# A nanobody against a UPF0033 domain

The target, a UPF0033 domain-containing protein from unclassified Desulfobacteraceae: MLQKNIHHLDIRGAIAPITFLQVNRAFREMKHGEILEIQGDDADTRQDIFQVMNMFHYQIVGIEDRKTFFRICLKKR

The starting nanobody: EVQLVESGGGTVQPGGSLRLSCEVSGTFFIILNSGWDRQAPGKQRELVATINGGGSTDYADSVKGRFAISRDKDKNTVYLEMNNLKPEDTAVYYCDVNVINPRTGGASNSWGQGTQVTVSS

The site on the target comprised a helical face bearing Arg46, Phe50 and Asn54, a loop carrying His57, the strand from Tyr58 to Ile60, and nearby Ile63, Ile72 and Arg77. Numbering is sequential along each chain rather than by antibody convention, and residues belong to the binder unless assigned to the target. All structures and outcomes were computed, not measured, with each design judged by its predicted interface.

## The CDR2 and CDR3 contacts

The first step put valine in place of Gly54, lysine in place of Ser56 and isoleucine in place of Thr104. Gly54 and Ser56 had grazed target Asn54 and His57, respectively, while Thr104 hydrogen-bonded through its backbone to target Arg46. The variant was predicted to engage the target about as tightly as the starting design, which remained the current lead. Val54 gained a backbone hydrogen bond and side-chain contact with target Asn54, to no evident benefit. Ile104 kept the backbone bond, which needs no particular side chain.

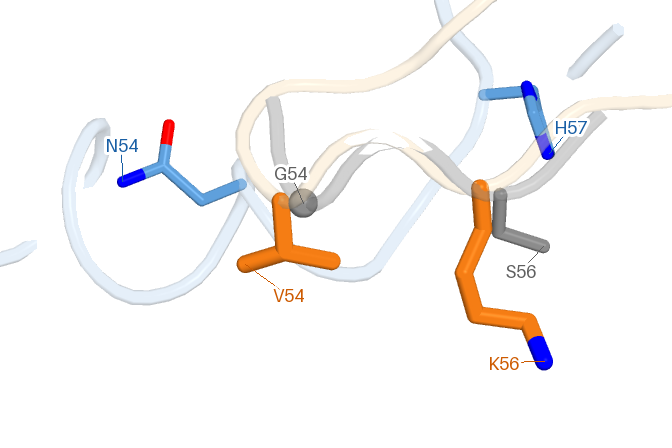
Valine for Gly54 and lysine for Ser56 near target Asn54 and His57, with old side chains gray, new ones orange and target residues blue. The close-ups each come from a single predicted structure, whose polar contacts are dashed; the discussion ignores those that don't recur across predictions.

Next came isoleucine in place of Ala107, a CDR3 residue resting against target Phe50. For predicted binding, the mutation was detrimental, and it was dropped. No reliable complex emerged, perhaps because isoleucine was too long for the space.

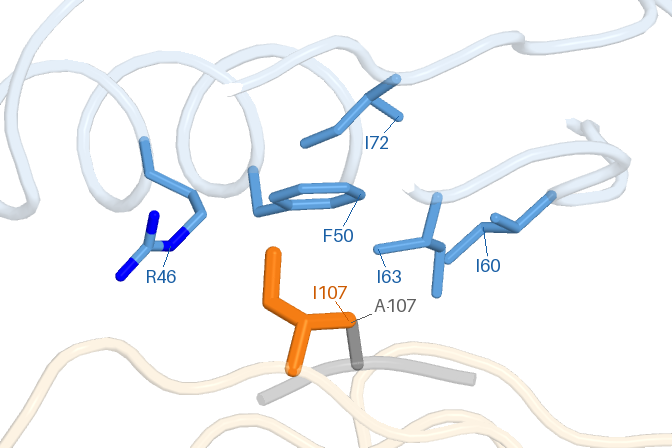
Isoleucine for Ala107, with target Arg46, Phe50, Ile60, Ile63 and Ile72.

The third step combined asparagine in place of Asp58, which lay against target His57, with aspartate in place of Asn98, which touched target Gln59 and Ile60 and hydrogen-bonded to the backbone of target Tyr58 and Ile60. The pair probably left the binder holding more tightly, and became the current lead. Both residues kept their packing partners, although Asp98 retained only the bond to Ile60. Elsewhere, Asn33 gained a hydrogen bond to target Tyr58, and Thr50 reached target Arg77. This step alone could not apportion the credit.

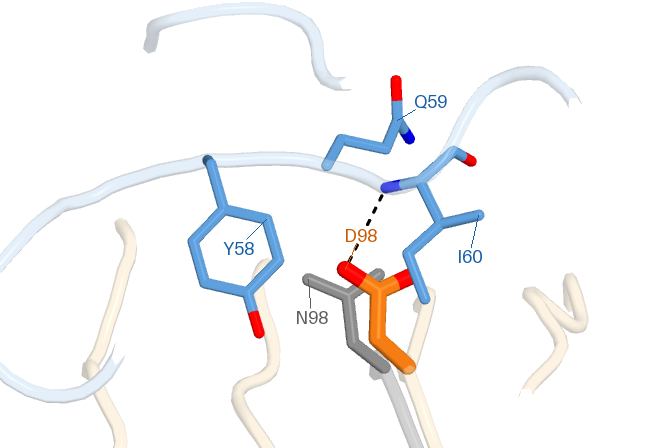
Aspartate for Asn98, with target Tyr58, Gln59 and Ile60.

## Around target His57 and Tyr58

Asparagine in place of Leu32, aspartate in place of Asn33 and asparagine in place of Thr50 were tried together. Leu32 had leaned on target Phe50, Asn33 had bonded to target Tyr58, and Thr50 had bonded to target His57 and touched Arg77. The mutations greatly weakened predicted binding and were discarded. The binder had no dependable placement; losing a hydrophobic partner for Phe50 may have contributed, but no single mutation could be blamed.

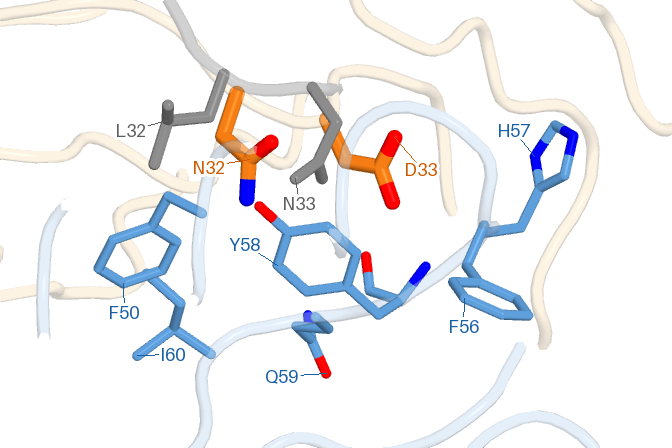
Asparagine for Leu32 and aspartate for Asn33, overlaid on the earlier pose, with target Phe50 and Phe56 through Ile60.

The next step placed tyrosine in place of Asp98, which sat against target Gln59 and bonded to the Ile60 backbone. This binder was predicted to engage far less tightly than the current lead and was set aside. It lacked a credible pose, plausibly because a bulky ring could not reproduce a short polar contact with the strand.

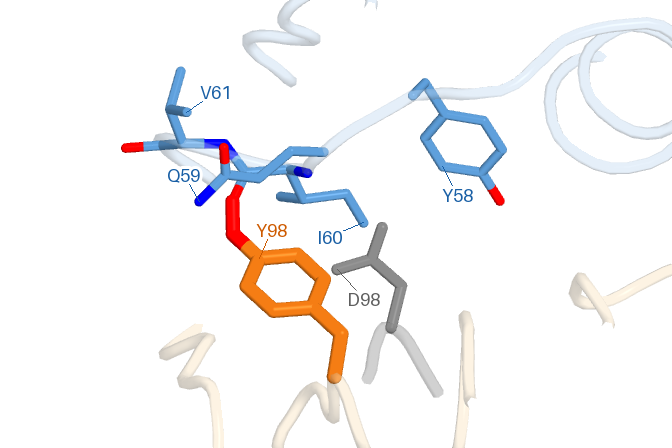
Tyrosine for Asp98, with target Tyr58, Gln59, Ile60 and Val61.

Isoleucine in place of Ser56 altered a residue that only brushed target His57. As far as modelled binding went, it was severely detrimental and was not kept. No trustworthy complex resulted. The contacts did not explain this, particularly as lysine had been tolerated here alongside other mutations.

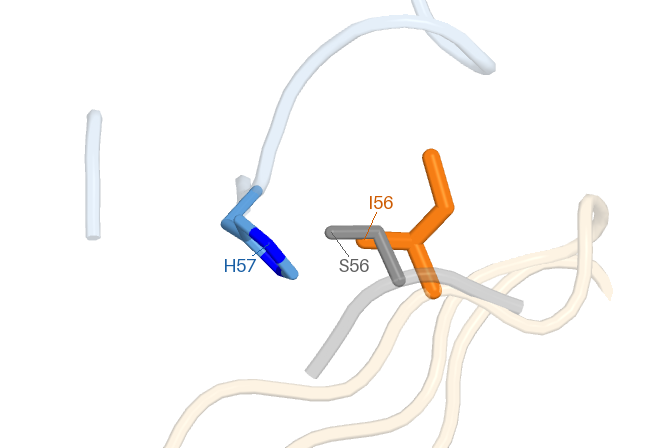
Isoleucine for Ser56, with target His57.

Isoleucine in place of Asn33 changed a CDR1 residue that both touched and hydrogen-bonded to target Tyr58. It probably left the binder holding much more loosely, so the current lead stood. The pose became uncertain, suggesting that this position needed a side chain capable of hydrogen bonding.

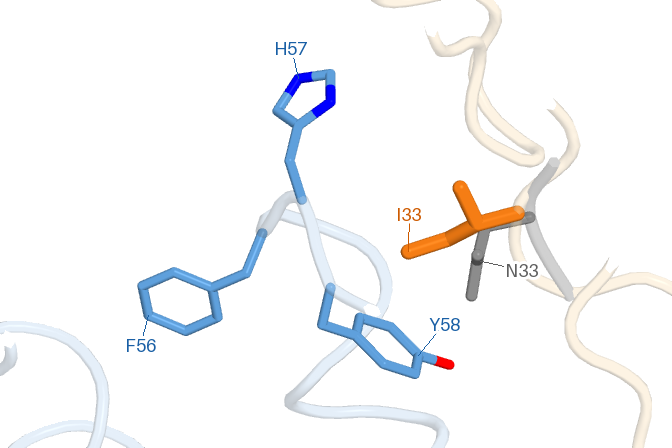
Isoleucine for Asn33, overlaid on the earlier pose, with target Phe56, His57 and Tyr58.

## The helical face

The eighth step introduced serine in place of Gly53, histidine in place of Gly54 and tryptophan in place of Ser108. Gly53 had skimmed target Asn54, Gly54 had bonded to it backbone to backbone, and Ser108 had grazed target Ile60 and Ile63. The set weakened predicted binding and was rejected. Ser53 bonded to the backbone of target Asn54, but His54 merely lay against that residue, and Asn52 lost its bond to the backbone of target Met55. Trp108 remained peripheral. Replacing the flexible glycines may have disturbed the CDR2 turn.

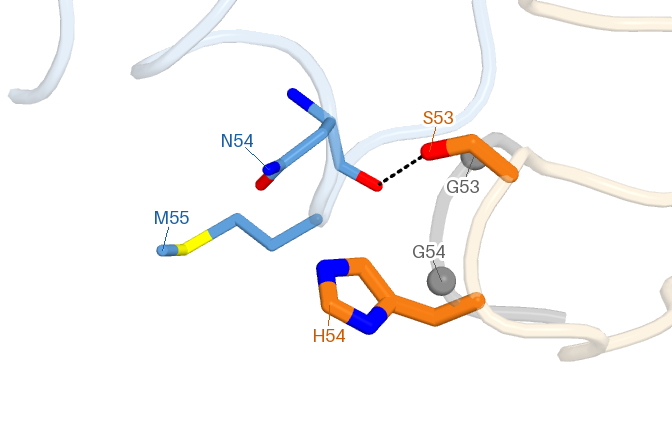
Serine for Gly53 and histidine for Gly54, with target Asn54 and Met55.

Serine in place of Phe28, valine in place of Asn58 and proline in place of Ala107 followed. Phe28 had no stable partner, while Asn58 touched target His57 and Ala107 touched target Phe50. The variant was predicted to bind about as tightly as the current lead, which was retained. Ser28 stayed clear, Val58 still met His57, and Pro107 additionally reached target Arg46 and Ile63. Ser56 gained a bond to target His57, and Ile100 met target Phe50. These extra contacts brought no net advantage.

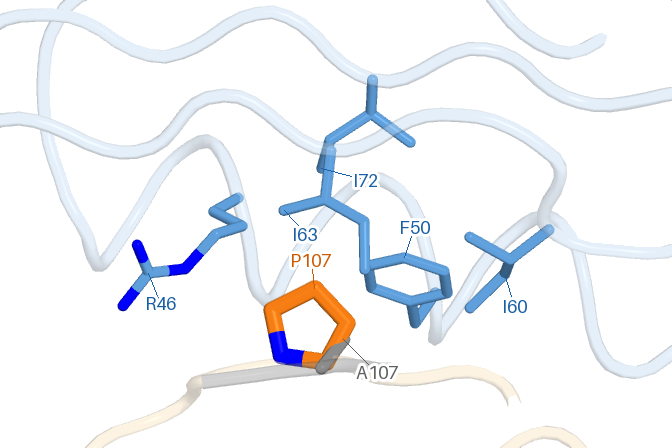
Proline for Ala107, with target Arg46, Phe50, Ile60, Ile63 and Ile72.

Valine in place of Ala107 was then tried alone, again changing the contact with target Phe50. It was beneficial for predicted binding and entered the current lead. Val107 nestled among target Arg46, Phe50, Ile60, Ile63 and Ile72. It apparently filled a largely hydrophobic pocket that alanine underfilled and isoleucine, just one carbon larger than valine, overcrowded.

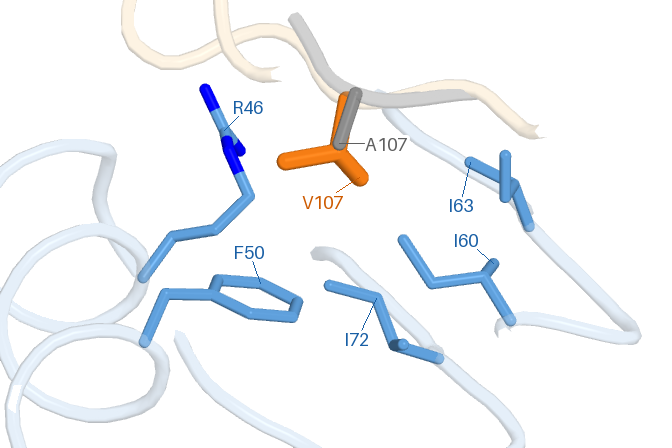
Valine for Ala107, with target Arg46, Phe50, Ile60, Ile63 and Ile72.

## The strand and its neighbors

Asparagine in place of Asp98 restored the original residue where aspartate had touched target Gln59 and Ile60 and bonded to the latter's backbone. The reversion probably loosened binding and was dropped. Asn98 kept its Ile60 interactions but lost Gln59, which Trp111 now touched. A carboxylate may better accept a hydrogen bond from the backbone, and the result suggested that Asp98 had contributed to the third step's gain.

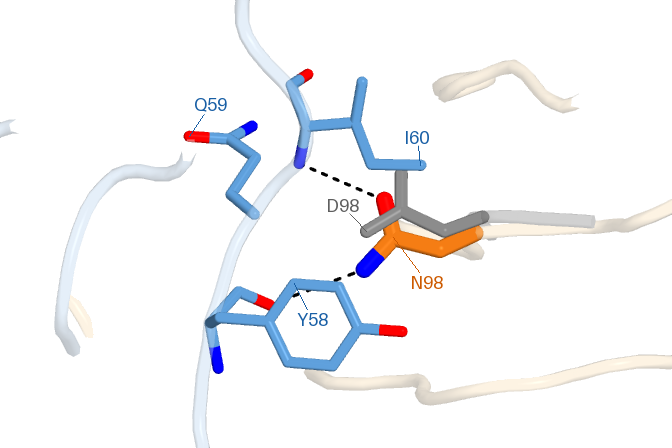
Asparagine for Asp98, with target Tyr58, Gln59 and Ile60.

Asparagine in place of Asp96 removed the charge from a residue salt-bridged to target Arg77. The mutation improved predicted binding and was carried forward. Asn96 instead lay against target Gln59 and hydrogen-bonded to it. With framework Asp37 available to pair with Arg77, another carboxylate near Asp98 may have cost more in desolvation and repulsion than it returned.

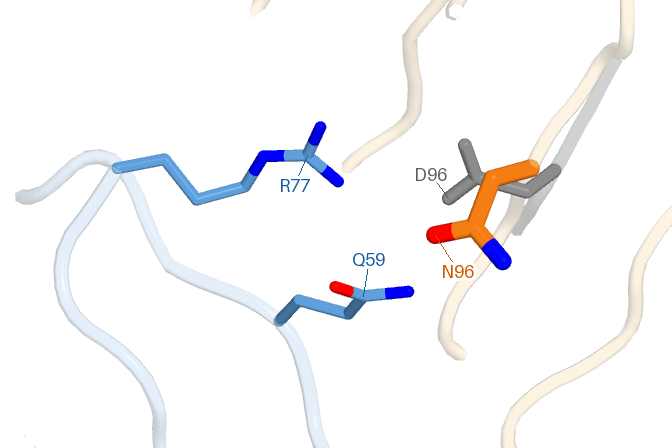
Asparagine for Asp96, with target Gln59 and Arg77.

The next step brought serine in place of Ile30, histidine in place of Asn33 and arginine in place of Pro102. Ile30 had no lasting contact, Asn33 bonded to target Tyr58, and Pro102 grazed target Gln47. This binder was predicted to engage more tightly than the current lead and replaced it. His33 lay against target His57 and Tyr58 and bonded to the Tyr58 backbone, while Ser30 and Arg102 found no steady partners. Asn52, Asp98 and Asn109 gained contacts with target Asn54, Tyr58 and Gln59, respectively, although Asn96 lost its hydrogen bond. Histidine's polar ring was the likeliest contributor, but it was not tested alone.

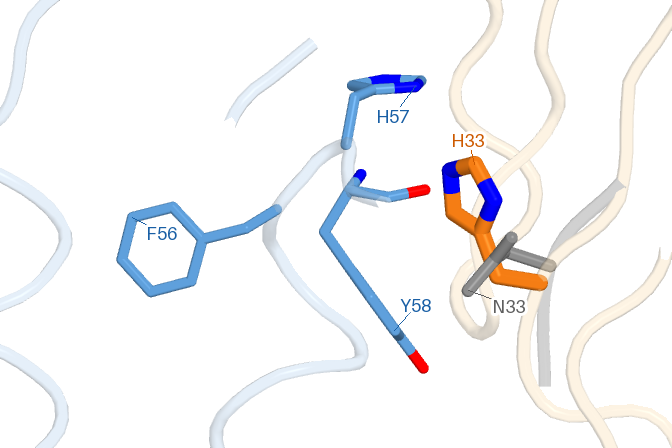
Histidine for Asn33, with target Phe56, His57 and Tyr58.

Valine in place of Asp98 changed a residue now spanning target Tyr58 to Ile60. For computed binding it was highly detrimental, and it was discarded. No convincing pose remained, presumably because valine's side chain could not hydrogen-bond to the strand.

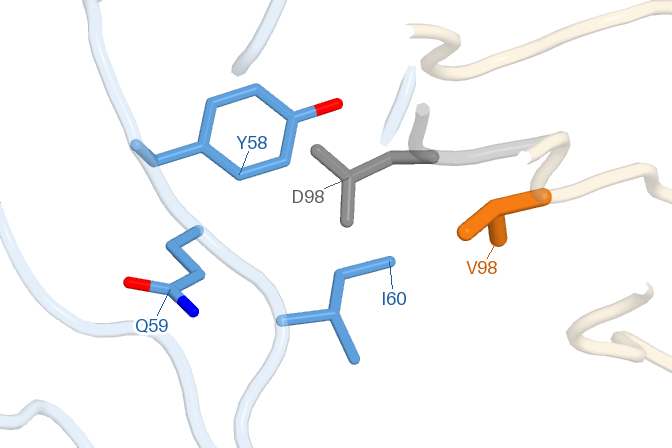
Valine for Asp98, with target Tyr58, Gln59 and Ile60.

Glutamate in place of Leu32, the partner of target Phe50, was paired with glycine in place of the strand-binding Asp98. Together they probably left binding far weaker, and neither was kept. Glu32 still met Phe50, but Gly98 scarcely reached target Ile60. His33 shifted toward target Gln59 and Ile60, losing His57 and its Tyr58 bond, and Asn52 lost its bond to target Asn54. Either the charge beside an aromatic ring or the missing aspartate could have been responsible.

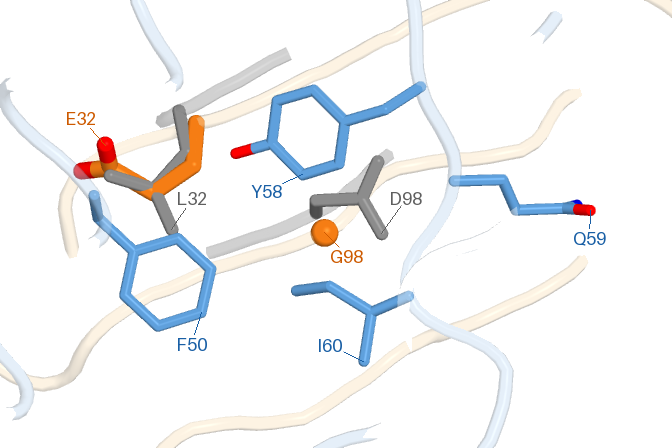
Glutamate for Leu32 and glycine for Asp98, with target Phe50, Tyr58, Gln59 and Ile60.

## The CDR3 rim

Glutamine in place of Gly106 added a side chain where the loop skimmed target Arg46 and Asp65. It had essentially no effect on predicted binding, and the current lead stood. Gln106 stayed marginal, probably facing solvent, while Asn109 lost contact with target Gln59.

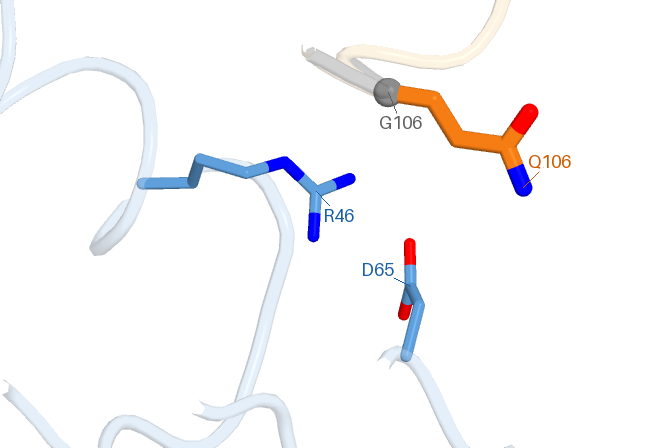
Glutamine for Gly106, with target Arg46 and Asp65.

## What the target favors

The best design carried Ser30, His33, Asn58, Asn96, Asp98, Arg102 and Val107. Its interface was modelled with confidence, and its predicted binding far exceeded that of the starting nanobody.

Its sequence: EVQLVESGGGTVQPGGSLRLSCEVSGTFFSILHSGWDRQAPGKQRELVATINGGGSTNYADSVKGRFAISRDKDKNTVYLEMNNLKPEDTAVYYCNVDVINRRTGGVSNSWGQGTQVTVSS

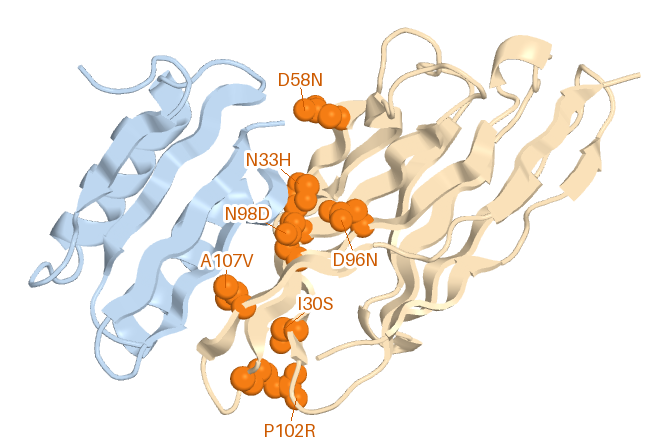
The final complex, with the target pale blue, the binder pale orange and side chains differing from the start as orange spheres.

The predictions favored polar partners along the target's Tyr58 to Ile60 strand: aspartate at binder position 98, neutral asparagine at 96, and a hydrogen-bonding residue at 33, with histidine in the best design. Beside target Phe50, they favored compact, hydrophobic valine at 107, with Leu32 retained. Asp37 paired with target Arg77, Thr50 and Asn52 met target His57, and the backbones of Gly53, Gly54, Thr104 and Gly105 secured target Asn54 and Arg46.

They disfavored tyrosine or valine at 98 and isoleucine at 33, 56 or 107. Polar replacements for Leu32, and replacing both Gly53 and Gly54, also fared poorly, though only tested alongside other mutations. Throughout, the fit of a side chain seemed to matter more than simply adding contacts.